Mutational review of a minibinder against a cyanobacterial PIN domain-containing protein

Target, a PIN domain-containing protein from Cyanophyceae: MLQKVIVDTSVLVASIDQSERHHTWVVQQLEQMEPPLLTCEAVISETWFLLGRVRGAREAFLPYLEQEQLQVVFSLESEIASVLALMKRYESVPASLADAELVRMAELYPRSSVFTLDSDFQIYRKYRDIPIPLIFPSV

Starting binder: SAEEEFLELAKILLRVAMKEFKDPELQEFLEKYRERLESEEDAERFLRAFREFLEGRDPRAQHFKAVAEALLARLRRRRAQ

This is the structural model for those sequences.
Amino acid sequence: MLQKVIVDTSVLVASIDQSERHHTWVVQQLEQMEPPLLTCEAVISETWFLLGRVRGAREAFLPYLEQEQLQVVFSLESEIASVLALMKRYESVPASLADAELVRMAELYPRSSVFTLDSDFQIYRKYRDIPIPLIFPSV
Amino acid sequence: SAEEEFLELAKILLRVAMKEFKDPELQEFLEKYRERLESEEDAERFLRAFREFLEGRDPRAQHFKAVAEALLARLRRRRAQ
Repeated sequence: MLQKVIVDTSVLVASIDQSERHHTWVVQQLEQMEPPLLTCEAVISETWFLLGRVRGAREAFLPYLEQEQLQVVFSLESEIASVLALMKRYESVPASLADAELVRMAELYPRSSVFTLDSDFQIYRKYRDIPIPLIFPSV
Repeated sequence: SAEEEFLELAKILLRVAMKEFKDPELQEFLEKYRERLESEEDAERFLRAFREFLEGRDPRAQHFKAVAEALLARLRRRRAQ
């Protein structure tokens, strides 16, 4: 039974930055997952930006891209109306563009879970009212 | 209609941007267009100006720029048909 794993910025940063609170847990979870993990360009861009603050982190991220551990499977241009509707719905959170793209990906891949450290994903819903299955630390 | 949908999407983008960005210069820019966003032509004008205003800024601004570009590309394709 293969489930797709959608990954966000918080997980990618924590997987590389050893000072992150959940680093060990994230690495342990990743070891149990079958690549590729699904994501969007917004997440890759955010990750690259944030990793610039940590010495050597961008170099450690390159294998994720070069060895096809991540797959970009989302087209913002084709999904723009859905993404903007999600951003409007969750503007009080507020949802970022990346958050909205990941929620839309969860709708497009009904047998998926979102791997995140961001508790805001407990608020978001797919199809308006269905909780998104999450891979999220317990405490 | 396609024109009404385009206008509505531009309005959503403007509203979300106002909530996400706290920069006073960007807030002033957005308020200027908020009052004038009543037609497809207004929306196109806003999106072109917004795209340029966001040039060279941080990744969240670049994501909003990408949305503006996608909307403009969608408009251009419709007009080419």

All structures and changes in binding described here were predicted by computation, not measured.

Variant 1. The binder received R15→Y and A70→Y. R15 had formed a salt bridge with target E91 while lying against the like-charged K88, and A70 had touched target E77. The score was essentially level, and the starting design remained the parent. Y15 hydrogen-bonded to E91, and Y70 lay across target L76, E77 and I80. The gains may have offset the lost salt bridge.

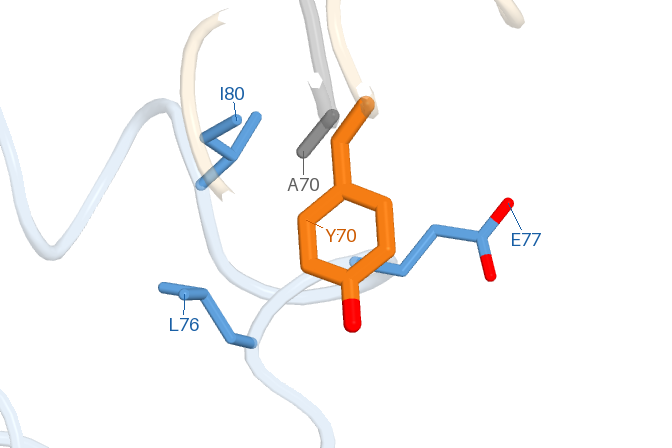
A70→Y beside target L76, E77 and I80, with the old side chain gray, the new one orange and target residues blue. The close-ups each come from a single predicted structure, whose polar contacts are dashed; only those that persist from model to model count as bonds in the text.

Variant 2. L9→F replaced a helix 1 contact with target A81 and L84, and H63→K a helix 4 contact with target A42, E46 and L97. The predicted effect was negative. No reliable bound structure emerged, so either the larger ring or the flexible, charged lysine could have been responsible.

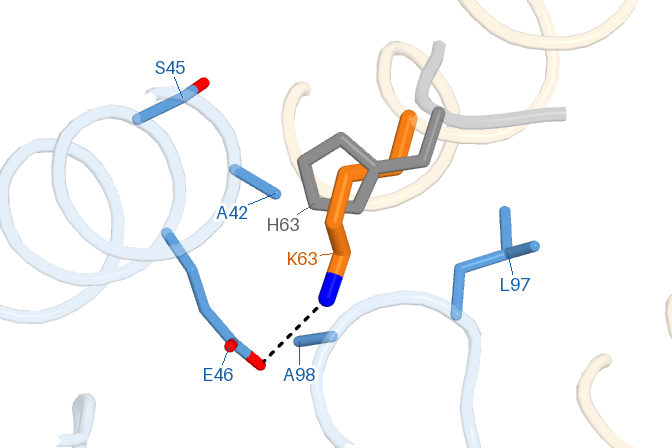
H63→K near target A42, E46 and L97.

Variant 3. Binder L13 had rested on target L84, and F64 on target M87. With L13→K and F64→H, the design was far inferior by the score. Its placement was uncertain, but putting polar groups against two hydrophobic side chains plausibly cost nonpolar packing.

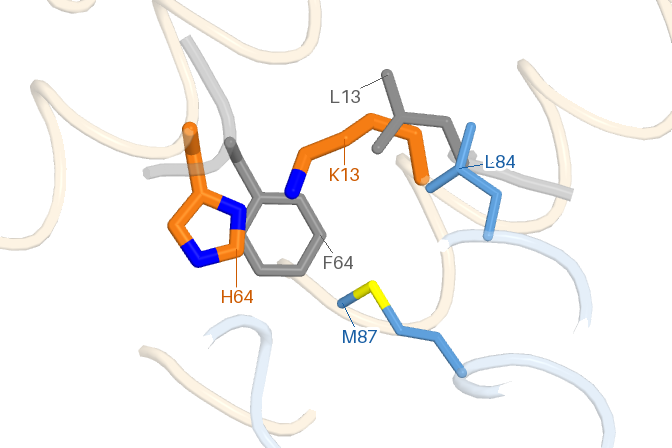
L13→K and F64→H with target L84 and M87.

Variant 4. K19→Y changed a residue lying against target E91, while R74→A shortened one that only grazed target I80 and A81. This pair was inferior by the score and had no dependable pose. Removing two positive charges near an acidic surface may have contributed.

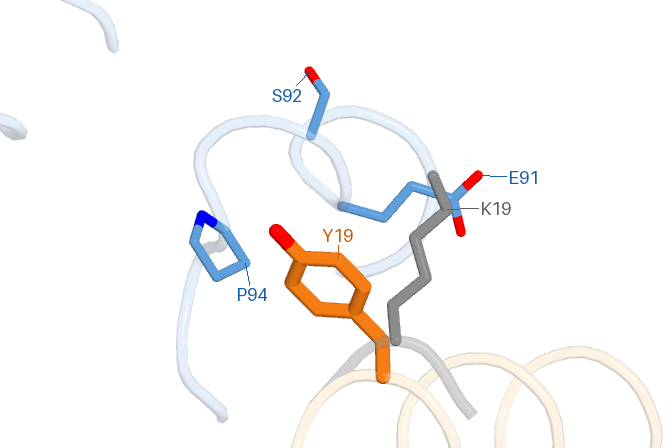
K19→Y near target E91, S92 and P94.

Variant 5. E8→N altered a marginal contact with target K88, and F64→R replaced the ring on target M87. The predicted effect was strongly negative. The complex could not be modelled with confidence, though a charge is generally a poor substitute for a ring on a hydrophobic patch.

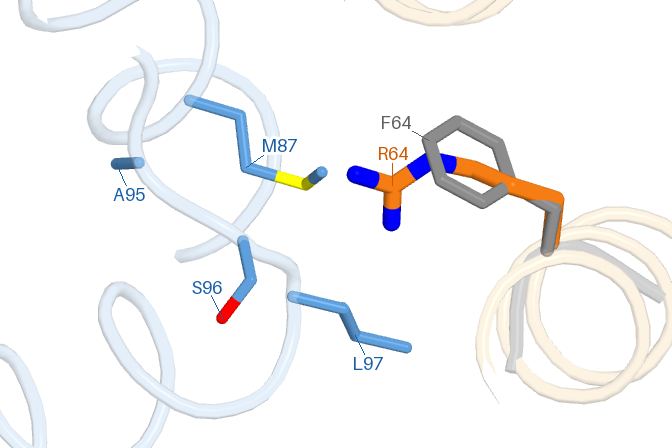
F64→R, overlaid on the parent's pose, with target M87 and L97.

Variant 6. L9→D and I12→T changed two helix 1 residues that shared target L84, with L9 also touching A81 and I12 touching K88. By the score, the result was far inferior. No trustworthy pose was obtained. Shorter, more polar side chains probably covered L84 poorly, and aspartate is costly to bury.

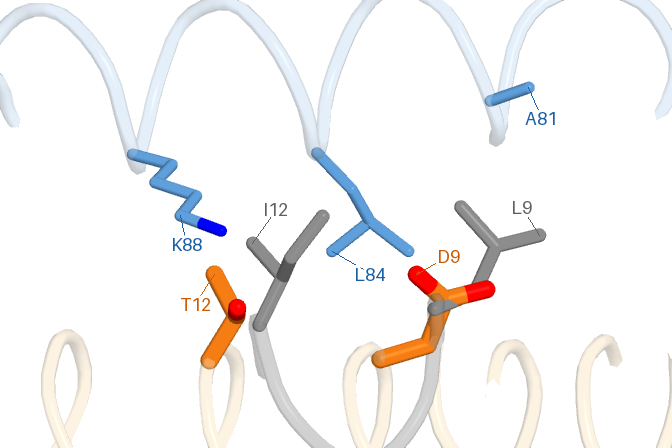
L9→D and I12→T facing target A81, L84 and K88.

Variant 7. H63→F changed the contact with target A42, E46 and L97, and R77→Q neutralized the binder's salt-bridge partner for target E77. A large negative effect was predicted, without a clear binding arrangement. Each mutation took a potential partner from a target glutamate, so either could have mattered.

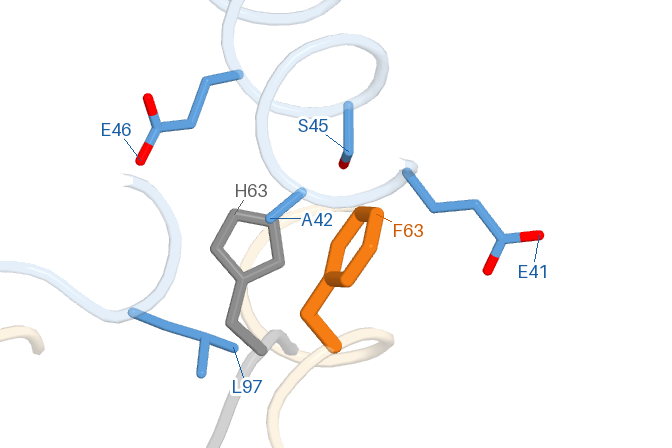
H63→F among target A42, E46 and L97.

Variant 8. R48→E reversed a charge on helix 3, at a position with no persistent target contact. The predicted effect was negligible, and the parent was retained. Binder E48 also stayed clear of the target, which probably explained the indifference.

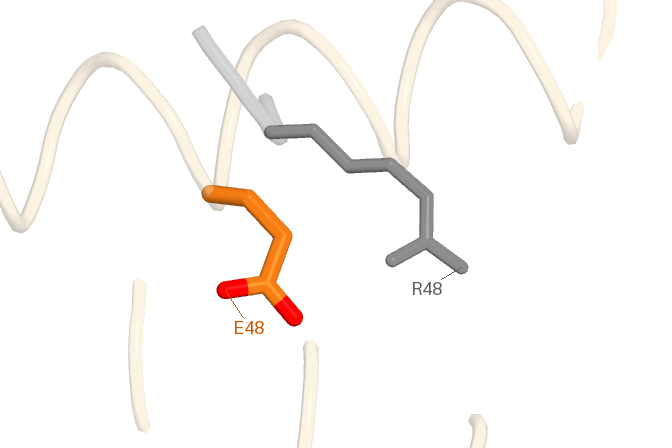
R48→E, with no target residue close enough to be drawn.

Variant 9. D23→E lengthened a loop residue away from the interface, and V67→L enlarged a helix 4 residue set among target L76, I80, L84 and L97. The design was far superior by the score and became the parent. L67 kept those contacts and reached target M87, and binder A73 now touched target E77. E23 remained out of contact, making the fit at 67 the likelier cause, although this pair could not establish that.

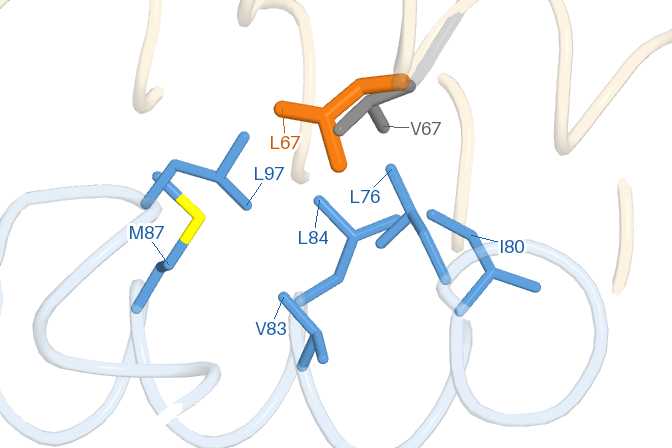
V67→L among target L76, I80, L84, M87 and L97.

Variant 10. H63→Q alone replaced the histidine that, in the new parent, lay against target E46 and L97. Its predicted effect was positive, and it was carried forward. Q63 preserved the L97 contact and hydrogen-bonded to E46. A flexible, neutral amide apparently suited this boundary between acidic and hydrophobic surface.

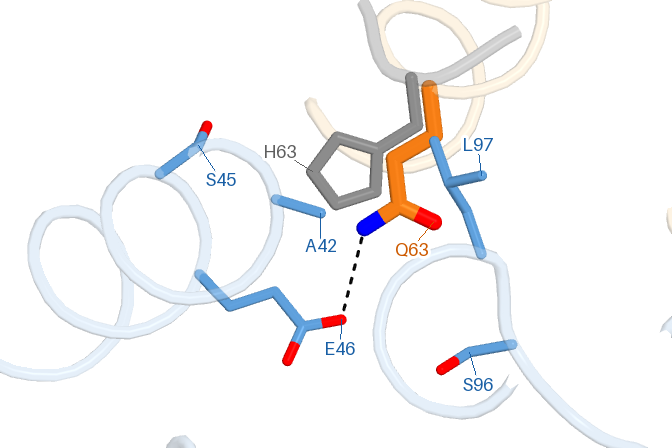
Target A42, E46 and L97 around H63→Q.

Variant 11. F64→Y added a hydroxyl to a ring that by now only brushed target M87. The score scarcely moved, and the mutation was not adopted. Y64 sat more fully on M87, and retaining the six-membered aromatic ring probably made the exchange tolerable.

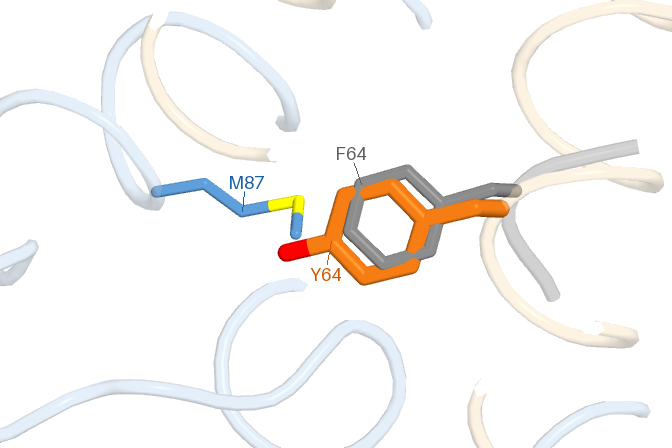
F64→Y beside target M87.

Variant 12. L67→Y was combined with R77→H. L67 had contacted target L76, L84, M87 and L97, and binder R77 had paired with target E77. The predicted effect was strongly negative. Y67 added target I80, V83 and a hydrogen bond to E101, while H77 hydrogen-bonded to E77 in place of the salt bridge. Binder E8, K19 and Q63 gained contacts, but L13 left target L84 and Q63 lost its bond to target E46. The bulky ring may have shifted the helices, and the lost charge pair may also have counted.

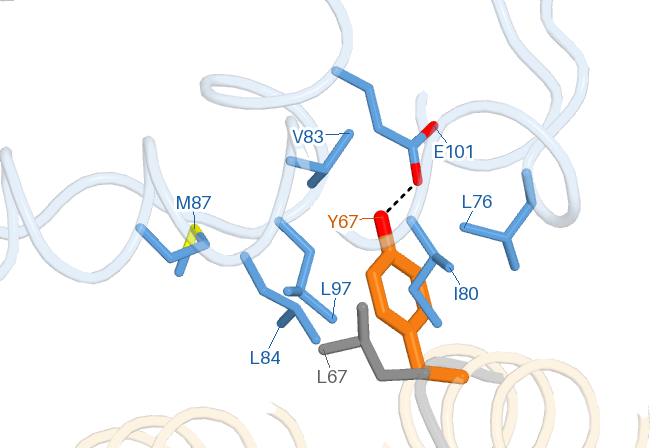
L67→Y with target L76, I80, V83, L84, L97 and E101.

Variant 13. L67→V restored the starting residue where leucine touched target L76, L84, M87 and L97. It proved inferior by the score. V67 contacted I80, L84 and L97 but missed L76 and M87. This isolated a preference for leucine over valine, supporting its part in variant 9. Shape could have mattered as much as reach, since valine's β-branch is awkward in a helix.

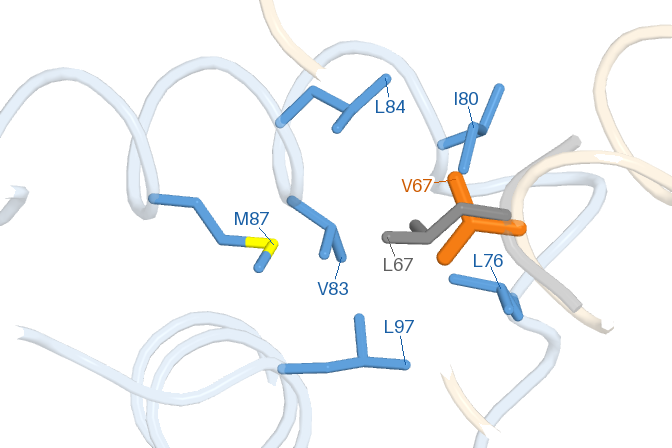
L67→V among target L76, I80, L84, M87 and L97.

Variant 14. A70→S and A73→E changed two helix 4 alanines, the first on target L76 and I80 and the second on target E77. The variant was far inferior by the score. Both contacts persisted, but S70 brought a hydroxyl to nonpolar surface and E73 put a negative charge beside target E77. Repulsion and poor burial were both plausible costs.

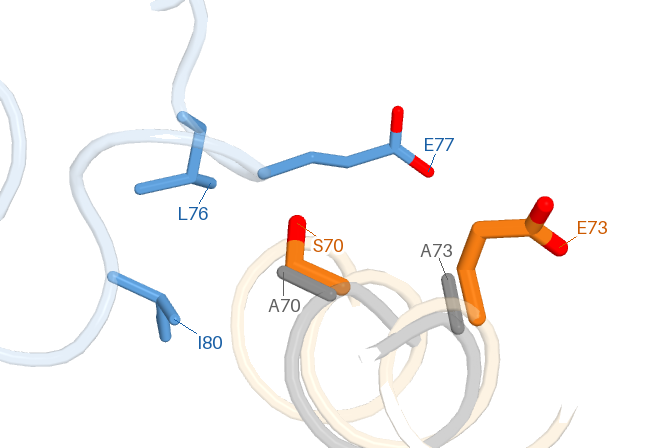
A70→S and A73→E opposite target L76, E77 and I80.

Variant 15. Binder L9 had packed against target A81 and L84, and L71 against target I80 and L84. For L9→I with L71→H, the predicted effect was heavily negative, and the docking was unresolved. Altered branching at 9, polarity at 71, or both may have disturbed the packing around L84.

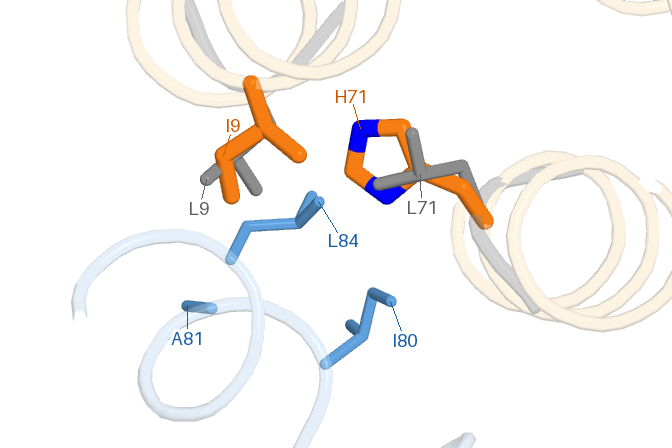
L9→I and L71→H, overlaid on the parent's pose, with target I80, A81 and L84.

Variant 16. K65→R exchanged basic residues at a helix 4 position without lasting target contact. The design was comparable by the score, so the parent stood. R65 made no steady contact either and preserved the charge, which probably left the interface undisturbed.

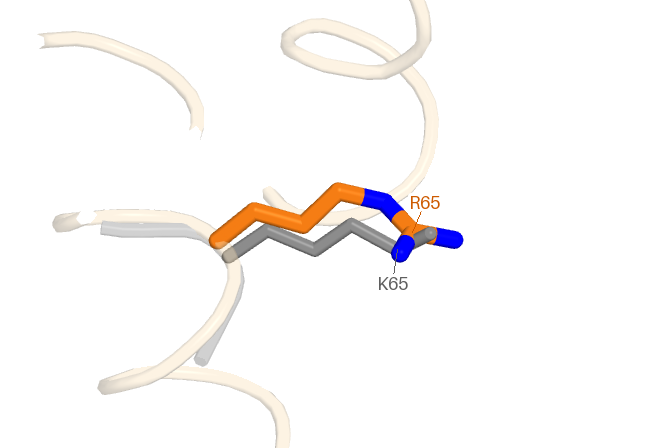
K65→R, with no target residue near enough to appear.

Variant 17. I12→Y was the sole mutation, at a residue lying on target L84 and K88. The outcome was far inferior by the score. With no credible pose, the cause remained uncertain, but a large, rigid ring may not have fitted where the compact isoleucine had.

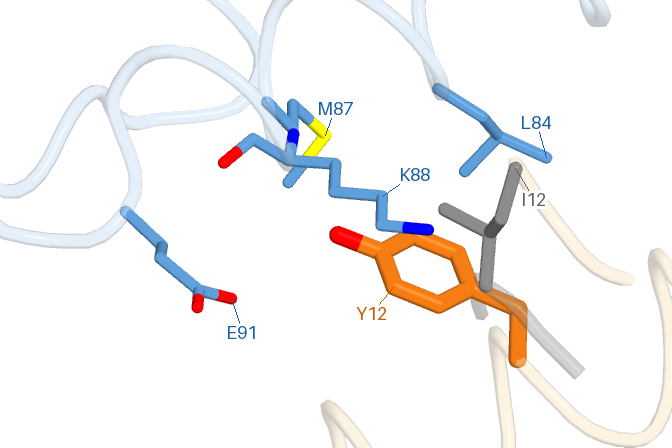
I12→Y near target L84, M87, K88 and E91.

Variant 18. F64→Y was paired with L67→A. F64 had skimmed target M87, while L67 had contacted target L76, L84, M87 and L97. The predicted effect was positive, and both mutations entered the parent. Y64 now lay on L97, A67 only grazed L76, I80 and L97, and binder Q63 gained target A42. Since F64→Y alone had been neutral, alanine may have made room for the ring, or simply favored the helix. Alanine was never tested alone, but filling position 67 was evidently not the only solution.

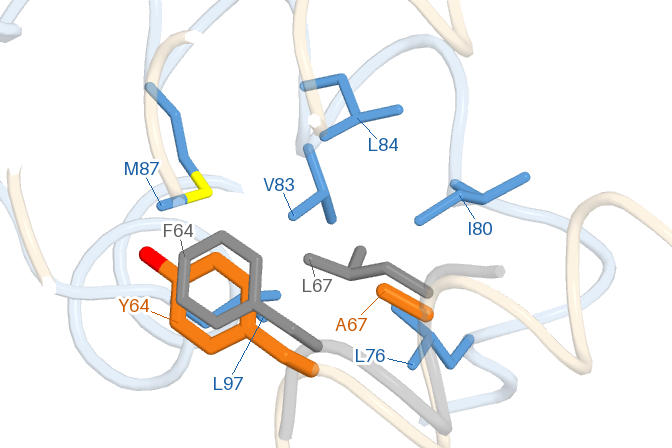
F64→Y and L67→A with target L76, I80, M87 and L97.

Variant 19. A66→E and R74→Y replaced residues in slight contact with the target, A66 at L76 and R74 at I80 and A81. This design was far inferior by the score. E66 approached the like-charged target E41, while Y74 merely brushed I80. Repulsion was a likely cost, possibly compounded by losing the arginine's positive charge.

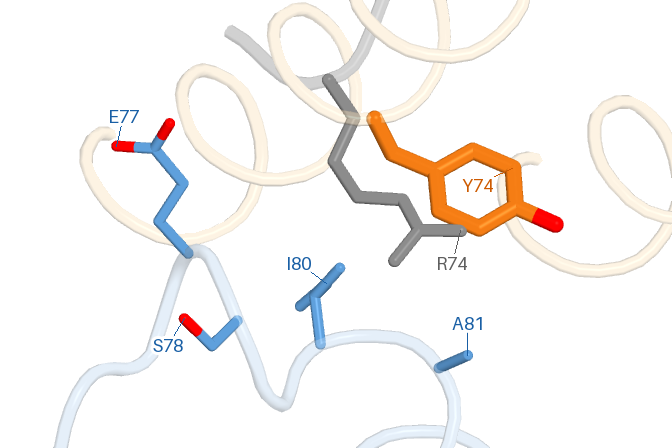
R74→Y near target E77, I80 and A81.

The best design was variant 18, carrying D23→E, H63→Q, F64→Y and V67→A relative to the start. It was far superior to the starting binder by the score, with a confidently predicted interface.

Final binder: SAEEEFLELAKILLRVAMKEFKEPELQEFLEKYRERLESEEDAERFLRAFREFLEGRDPRAQQYKAAAEALLARLRRRRAQ

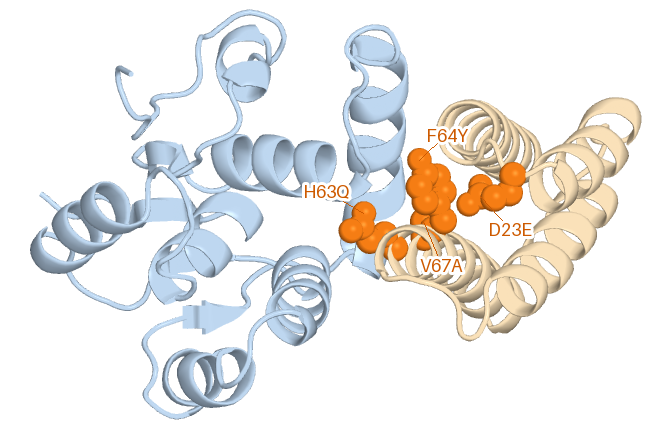
The final complex, with the target pale blue, the binder pale orange and side chains that differ from the start as orange spheres.

The predictions favored hydrophobic coverage of target L76, I80, A81, L84, M87 and L97 by binder helices 1 and 4. Aliphatic L9, I12, L13 and L71 converged on target L84, with V16 on M87, A70 on L76 and I80, and P59 on F49. Position 63 favored glutamine over histidine, although the final contacts were with target A42 and L97 and did not include the earlier hydrogen bond to E46. Positions 64 and 67 appeared coupled: leucine at 67 surpassed valine, but alanine did better still with tyrosine at 64. Around this core, binder E8, R15 and R77 formed salt bridges with target K88, E91 and E77, respectively.

The predictions disfavored tyrosine at binder position 12. Less certainly, because these mutations came in pairs, they argued against polar residues at 9, 12, 13, 70 and 71, histidine or arginine at 64, tyrosine at 67, loss of R74 or R77, and acidic residues at 66 or 73 facing the target's glutamates.